User: The target is the zinc-binding loop region of a homing endonuclease domain-containing protein from Branchiostoma floridae: MAAFYRQRPSNVQEASLRYRIVTKTFVSAEGCIIWKGARTRKGYGKMKVTSGGREETLSPHRLLYFLDSGLDNLDPTMQVSHLCHEKRCVNLAHLSLEQNVVNQQRKNCFAEKHCMGHPQHPDCIIIH

The starting binder is a nanobody, numbered sequentially along its chain: QVQLQESGGGLVQAGGSLRLSCAASGSTFIIILADWDRQAPGKQRELVATIAVGGLTFYADSVKGRFTISRDNAKNTVYLQMNSLKPEDTAVYYCNAFVQFTEERNEDYWGQGTQVTVSS

Predicted structure:
């Protein structure tokens, strides 16, 4: 997991990163905020971030979640899952910080086009 | 096309409050991101606050806890609530917006500015 998530960036860097993410998006008819930048082979967004002279490749949705959360660090074992099942989405209302097992359950919900429920975690947003 | 119209500036005593409005009018659009900037005489223009889609906000350190940026999507209007005003807040305040017309068409717009003067 990226070293960037071990501590919060400066206020100036945070503002710059938020701006970089948001201005490379569009709002879809379904209410997703869709990343238009580079993507991994698996279809997730990616972007390069330089901090402390070190360059890292980060996921825009995970980065934006971290910046908005106020957390001091982001646990590398946790997933930032897309409730909407749109890998490009960076809408915080469509994101959930959770364990991998919950994330895997959501894949079944997507395949069945029906949310089966996730104890103590938000329901999927079935819109695609 | 979009036009941005700022309003709500004026003269206020230190400790007072003002609410700036930035009304966006024109073709059908979505405001992706809006900024309030300010420029005092003899000083560089500085970012004051930002609001973006998804409810994301940012504030310059000099205004945190005193200023609140918000938006009303039904009115296509962005607000800056300025509380506990100081003489140092005296400046022309400018609204900027990054606007989406289609999934592939985004454009930047700027307002003309509104004067805020805070007297001691």
């Amino acid at each position: 997991m990226a070293a960037f998530y071990r501590q919060r960036p400066s206020n100036v860097q945070e503002a710059s990163l938020r701006y970089r993410i948001v201005t490379k998006t569009f709002v879809s008819a379904e209410g997703c905020i869709i990343w238009k930048g580079a993507r991994t082979r698996k279809g997730y967004g990616k972007m390069k971030v330089t901090s402390g002279g070190r360059e890292e490749t980060l996921s825009p949705h995970r980065l934006l979640y971290f910046l908005d959360s106020g957390l001091d660090n982001l646990d590398p074992t946790m997933q930032v899952s897309h409730l909407c099942h749109e890998k490009r989405c960076v809408n915080l209302a469509h994101l959930s910080l959770e364990q991998n097992v919950v994330n895997q359950q959501r894949k079944n919900c997507f395949a069945e086009k029906h949310c089966m429920g996730h104890p103590q975690h938000p329901d999927c947003i079935i819109i695609h | 096309q979009v036009q941005l119209q700022e309003s709500g500036g004026g003269l206020v005593q230190a400790g007072g409050s003002l609410r700036l409005s930035c009304a966006a009018s024109g073709s059908t659009f979505i405001i992706i991101l809006a900024d309030w900037d300010r420029q005092a005489p003899g000083k560089q223009r500085e970012l004051v606050a930002t609001i973006a889609v998804g409810g994301l906000t940012f504030y310059a350190d000099s205004v945190k806890g005193r200023f609140t940026i918000s938006r009303d999507n039904a009115k296509n209007t962005v607000y800056l609530q300025m509380n506990s005003l100081k003489p140092e807040d005296t400046a022309v305040y400018y609204c900027n917006a990054f606007v989406q017309f289609t999934e592939e068409r985004n454009e930047d717009y700027w307002g003309q500015g509104t004067q805020v003067t805070v007297s001691s």

Where does it sit?

Model: It lies along the target helix carrying N11, A15, Y19, V22 and T23, and reaches the target's strand residues F26, V27 and I33, plus L64, D68 and L92. All structures and binding effects here are model predictions, untested by any assay.

User: The first trial pairs L33M in CDR1 with E103Q in CDR3. The leucine rests on target Y19 and V22, the glutamate on target F26. What happens?

Model: Predicted binding is greatly reduced. No reliable pose emerges, and neither edit can be singled out, so the start remains the best design so far.

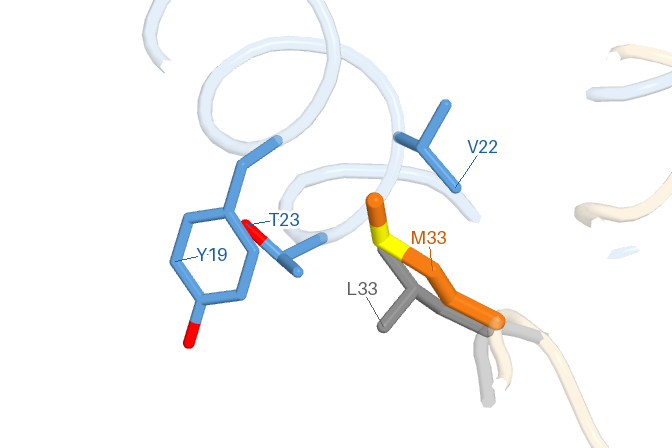
L33M near target Y19, V22 and T23, with the old side chain gray, the new one orange and target residues blue. In every panel, a dashed line is a polar contact in that particular model; the description keeps to bonds found in a majority of the models.

User: What about G54E with Q100E? The CDR2 glycine grazes target I33 and N91, while the CDR3 glutamine contacts target F26 and hydrogen-bonds to V27's backbone.

Model: The pair is predicted to weaken binding sharply, leaving the pose uncertain. New negative charges may be costly beside these largely nonpolar residues.

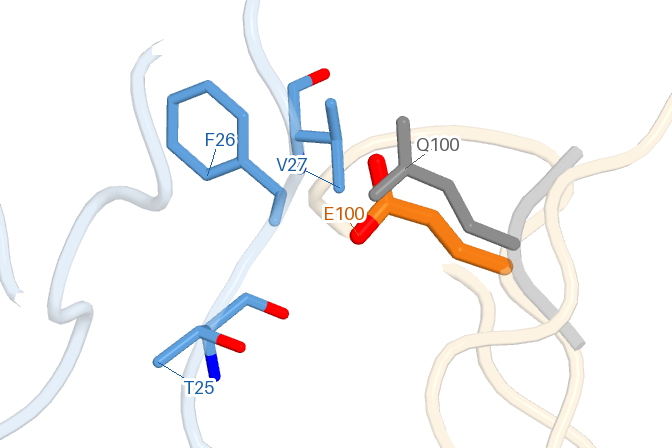
Q100E overlaid on the earlier pose, near target T25, F26 and V27.

User: And G54R, at that same glycine, with F98Q, whose CDR3 ring lies against target T23?

Model: They are computed to be highly unfavorable, with no dependable pose. Crowding by arginine or loss of the ring could be responsible.

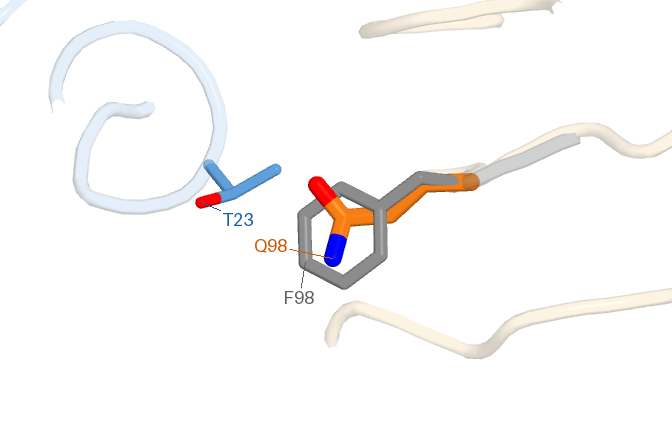
F98Q overlaid on the earlier pose, near target T23.

User: In CDR2, the phenylalanine covers target N11 and A15. How does F58G fare?

Model: It is predicted to destabilize the complex severely. The model cannot settle on a pose, probably because glycine has no side chain to cover the helix.

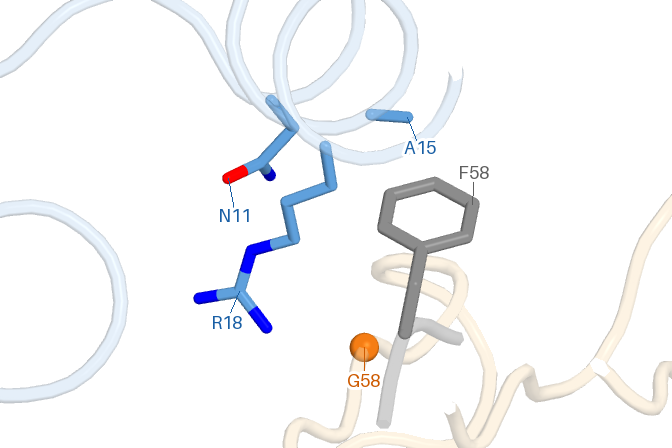
F58G near target N11, A15 and R18.

User: What about L33M with N106Q? The leucine meets target Y19 and V22, and the CDR3 asparagine only brushes target T25 and K36.

Model: Predicted binding is improved, making this the best design so far. Methionine keeps leucine's partners, and glutamine hydrogen-bonds to target K36, plausibly through its longer reach. Binder F58 gains target R18, while binder I32 leaves target V22 and binder D61 loses its bond to target N11. Neither edit is isolated, but methionine's acceptability here casts suspicion on E103Q in the first trial.

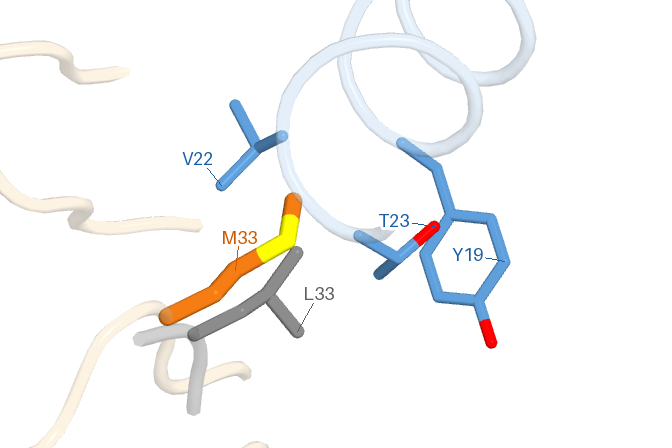
L33M near target Y19, V22 and T23.

User: With those edits kept, what does L56D do? This CDR2 leucine nestles against target L64, D68 and L92.

Model: It is predicted to impair binding badly, and no convincing pose remains. Aspartate probably suits neither the target's leucines nor the like-charged D68.

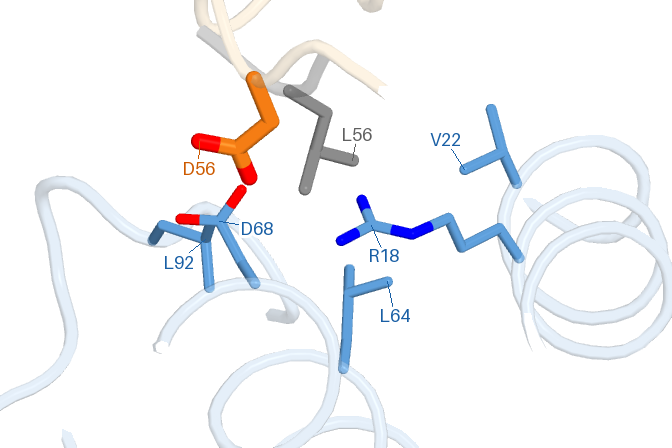
L56D overlaid on the earlier pose, near target L64, D68 and L92.

User: Next door in CDR2, the threonine hardly reaches target R18. What about T57I?

Model: This edit is predicted to strengthen binding and joins the best design so far. Isoleucine only skims target R18 and D68, so its own contacts don't explain the gain. Binder D61 regains a hydrogen bond to target N11, while binder A52 leaves target V22.

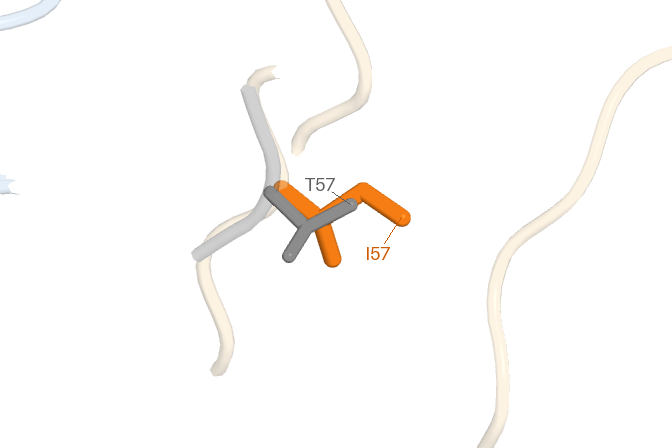
T57I, with no target residue close enough to draw.

User: And Q100W? The glutamine now lies against target F26 and V27, still bonding to V27's backbone.

Model: Predicted binding is steeply reduced, with no trustworthy pose. Tryptophan may be too bulky, and is unlikely to reproduce the amide's bond to the strand.

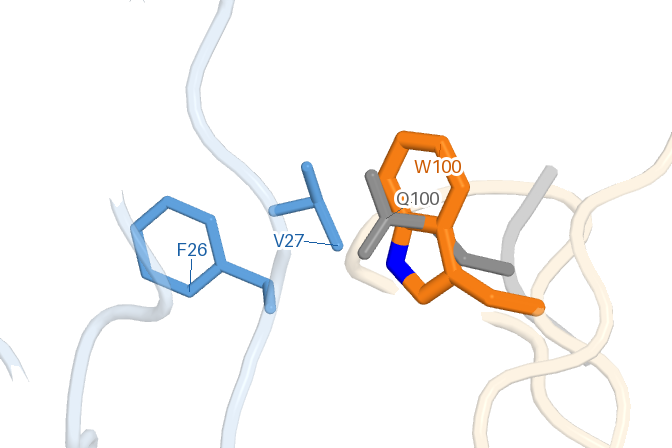
Q100W near target F26 and V27.

User: How about F58I, with the ring now spanning target N11, E14, A15 and R18?

Model: It is computed to be strongly unfavorable. Isoleucine retains only target A15 and R18, and binder Y59 and D61 lose their backbone bonds to target N11, though binder A52 returns to target V22. Hydrophobicity alone seems insufficient; a flat ring may matter.

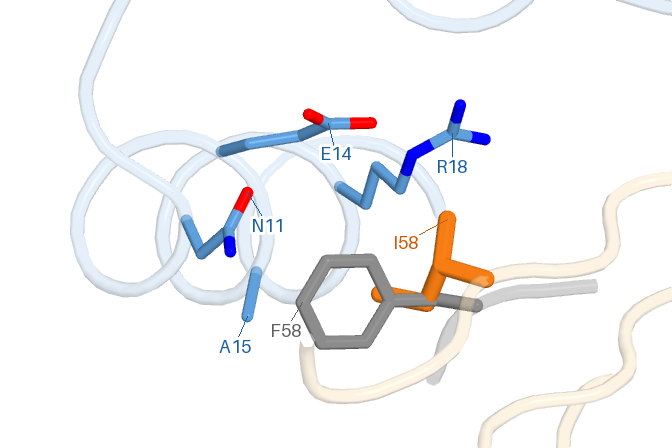
F58I near target N11, E14, A15 and R18.

User: What of M33V with V53E? The methionine contacts target Y19 and V22, and the CDR2 valine target V27 and I33.

Model: Together they are predicted to weaken binding greatly, and the pose is unresolved. The shorter valine may fall short of the helix, or glutamate may put a charge against nonpolar residues.

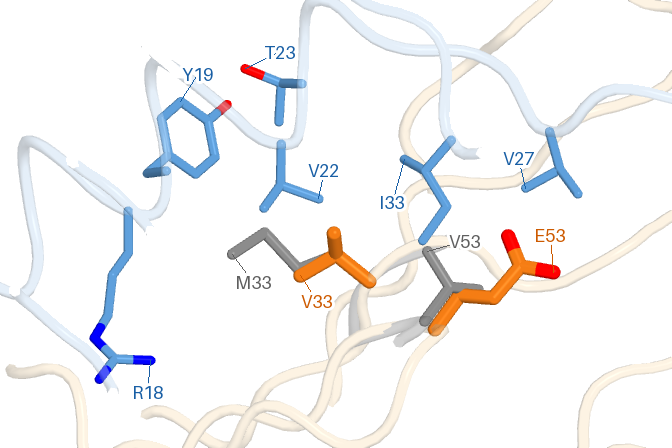
M33V and V53E overlaid on the earlier pose, near target Y19, V22, V27 and I33.

User: And I30T with L56Y? The CDR1 isoleucine touches target V27, and the leucine target L64, D68 and L92.

Model: The pair is predicted to destabilize the complex markedly. Threonine makes no lasting contact. Tyrosine meets target V22, L64 and L92 and bonds to V90's backbone, and binder Q106 bonds to target T25's backbone. However, binder F58 loses target E14 and R18, and binder Y59 loses target N11. The larger ring may displace CDR2, though either edit could be responsible.

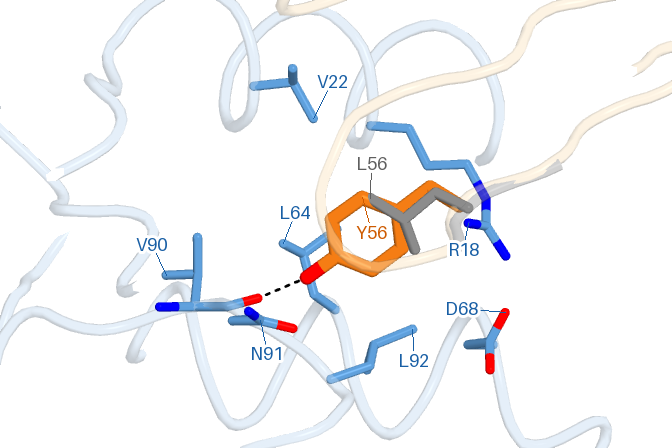
L56Y near target V22, L64, V90 and L92.

User: What about L56V, at that same leucine, with Q106E, where the glutamine bonds to target K36?

Model: Predicted binding is heavily reduced, with no clear pose. Glutamate might be expected to suit lysine, but valine may underfill leucine's space. Their effects can't be separated.

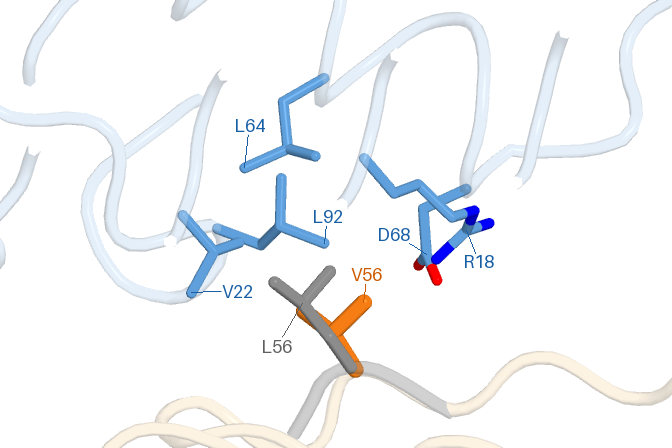
L56V overlaid on the earlier pose, near target L64, D68 and L92.

User: And Q106F alone, replacing that partner of target K36?

Model: It is predicted to impair binding severely. The ring lies against target F26 and K36 but cannot make the hydrogen bond. Binder A52 gains target V22, yet binder L56 loses target L92, and binder Y59 and D61 lose their backbone bonds to target N11, suggesting the whole nanobody shifts.

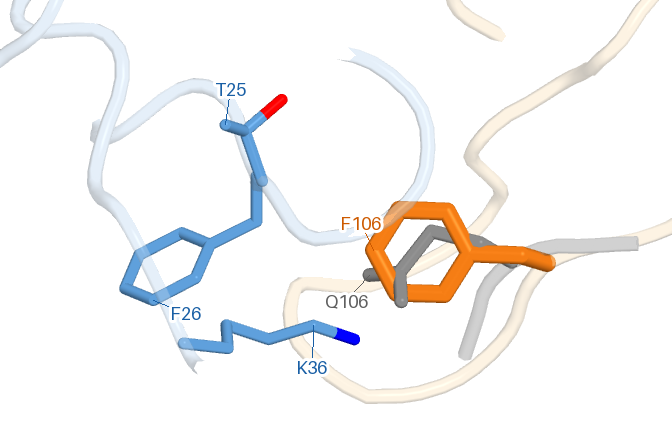
Q106F near target T25, F26 and K36.

User: How do D35G and F98Y fare together? The CDR1 aspartate has no consistent target contact, and the phenylalanine rests on target T23.

Model: They are predicted to stabilize the complex, and both enter the best design so far. Glycine makes no steady contact either. Tyrosine lies on target V22 and T23 and bonds to the backbone of T23 and T25. Binder L47 gains target A15 and binder D108 bonds to target Y19, while binder V53 leaves target V27. The added hydroxyl is a plausible cause, but removing the aspartate may also contribute.

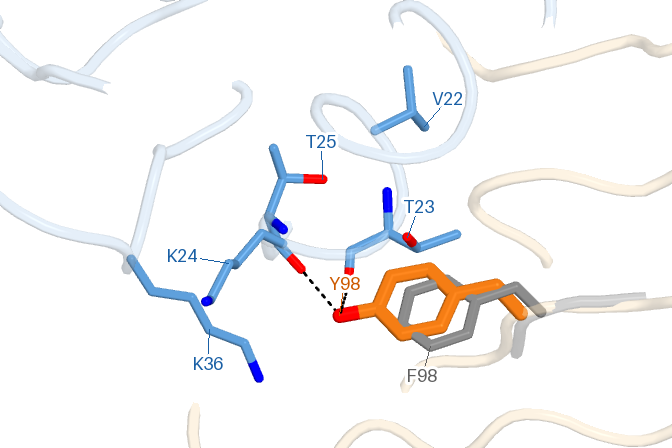
F98Y near target V22, T23 and T25.

User: What does F58H do to the ring covering target N11, E14, A15 and R18?

Model: Predicted binding is essentially unchanged, so phenylalanine stays. Histidine keeps target E14, A15 and R18 but not N11, and binder D61 loses its backbone bond to N11. Set beside glycine and isoleucine, this suggests that a flat aromatic shape is what counts.

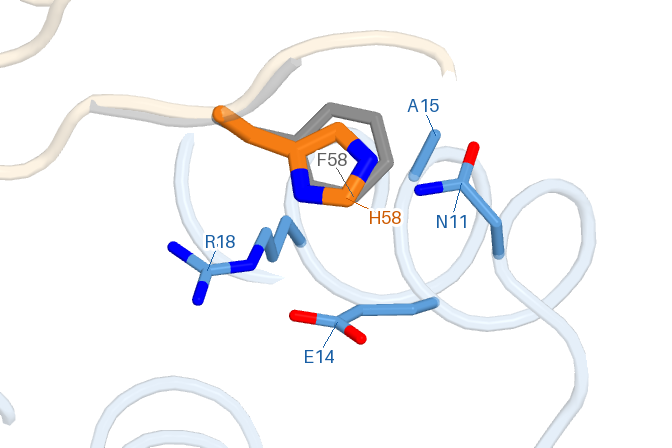
F58H near target N11, E14, A15 and R18.

User: And N96V, where the CDR3 asparagine just skims target Y19?

Model: It is computed to be about neutral and is not kept. Valine has no persistent contact, and binder D108 loses its bond to target Y19, which therefore appears dispensable.

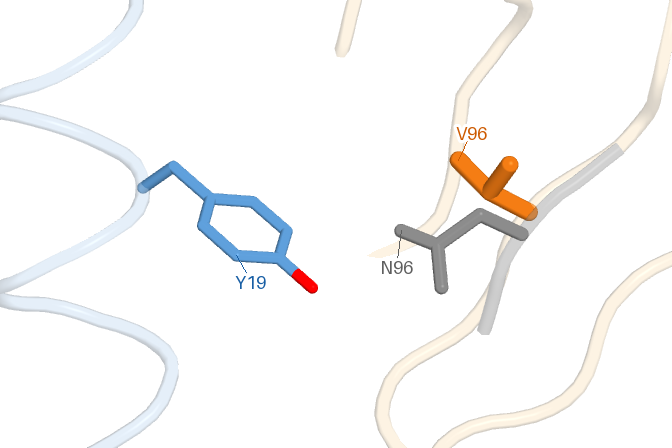
N96V near target Y19.

User: Which design is best overall?

Model: The one carrying L33M, D35G, T57I, F98Y and N106Q. Its predicted binding is greatly improved over the start, and its modelled interface is confident.

Its sequence is: QVQLQESGGGLVQAGGSLRLSCAASGSTFIIIMAGWDRQAPGKQRELVATIAVGGLIFYADSVKGRFTISRDNAKNTVYLQMNSLKPEDTAVYYCNAYVQFTEERQEDYWGQGTQVTVSS

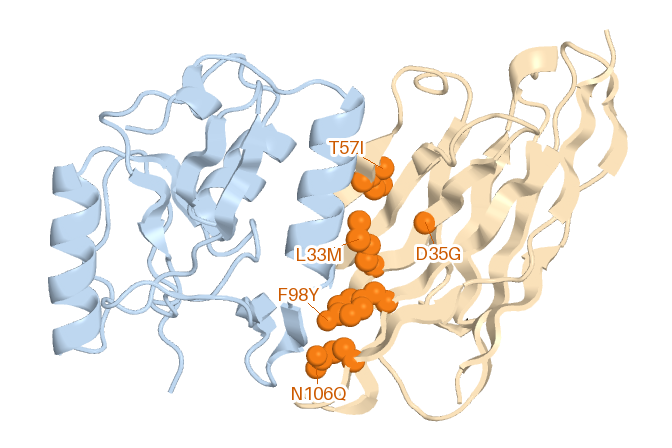
The final complex, with the target pale blue, the binder pale orange and side chains differing from the start as orange spheres.

User: What does this target want from a binder?

Model: Along the target helix, the predictions favor an aromatic ring at binder position 58, over target E14, A15 and R18, with binder Y59 and D61 hydrogen-bonding to target N11. They favor leucine at binder 56 against target L64 and L92, and isoleucine beside it at 57. Paired edits point more tentatively to methionine at binder 33 on target Y19 and V22, and a nonpolar residue at binder 53 against target I33.

Around the target strand, they favor side chains that both pack and hydrogen-bond: tyrosine at binder 98 for the T23 and T25 backbone, glutamine at 100 for the V27 backbone, and glutamine at 106 for K36. Binder E103, on target F26, also seems worth keeping.

They disfavor charge at binder 56, loss of the ring at 58, and bulky aromatics replacing the glutamines at 100 and 106.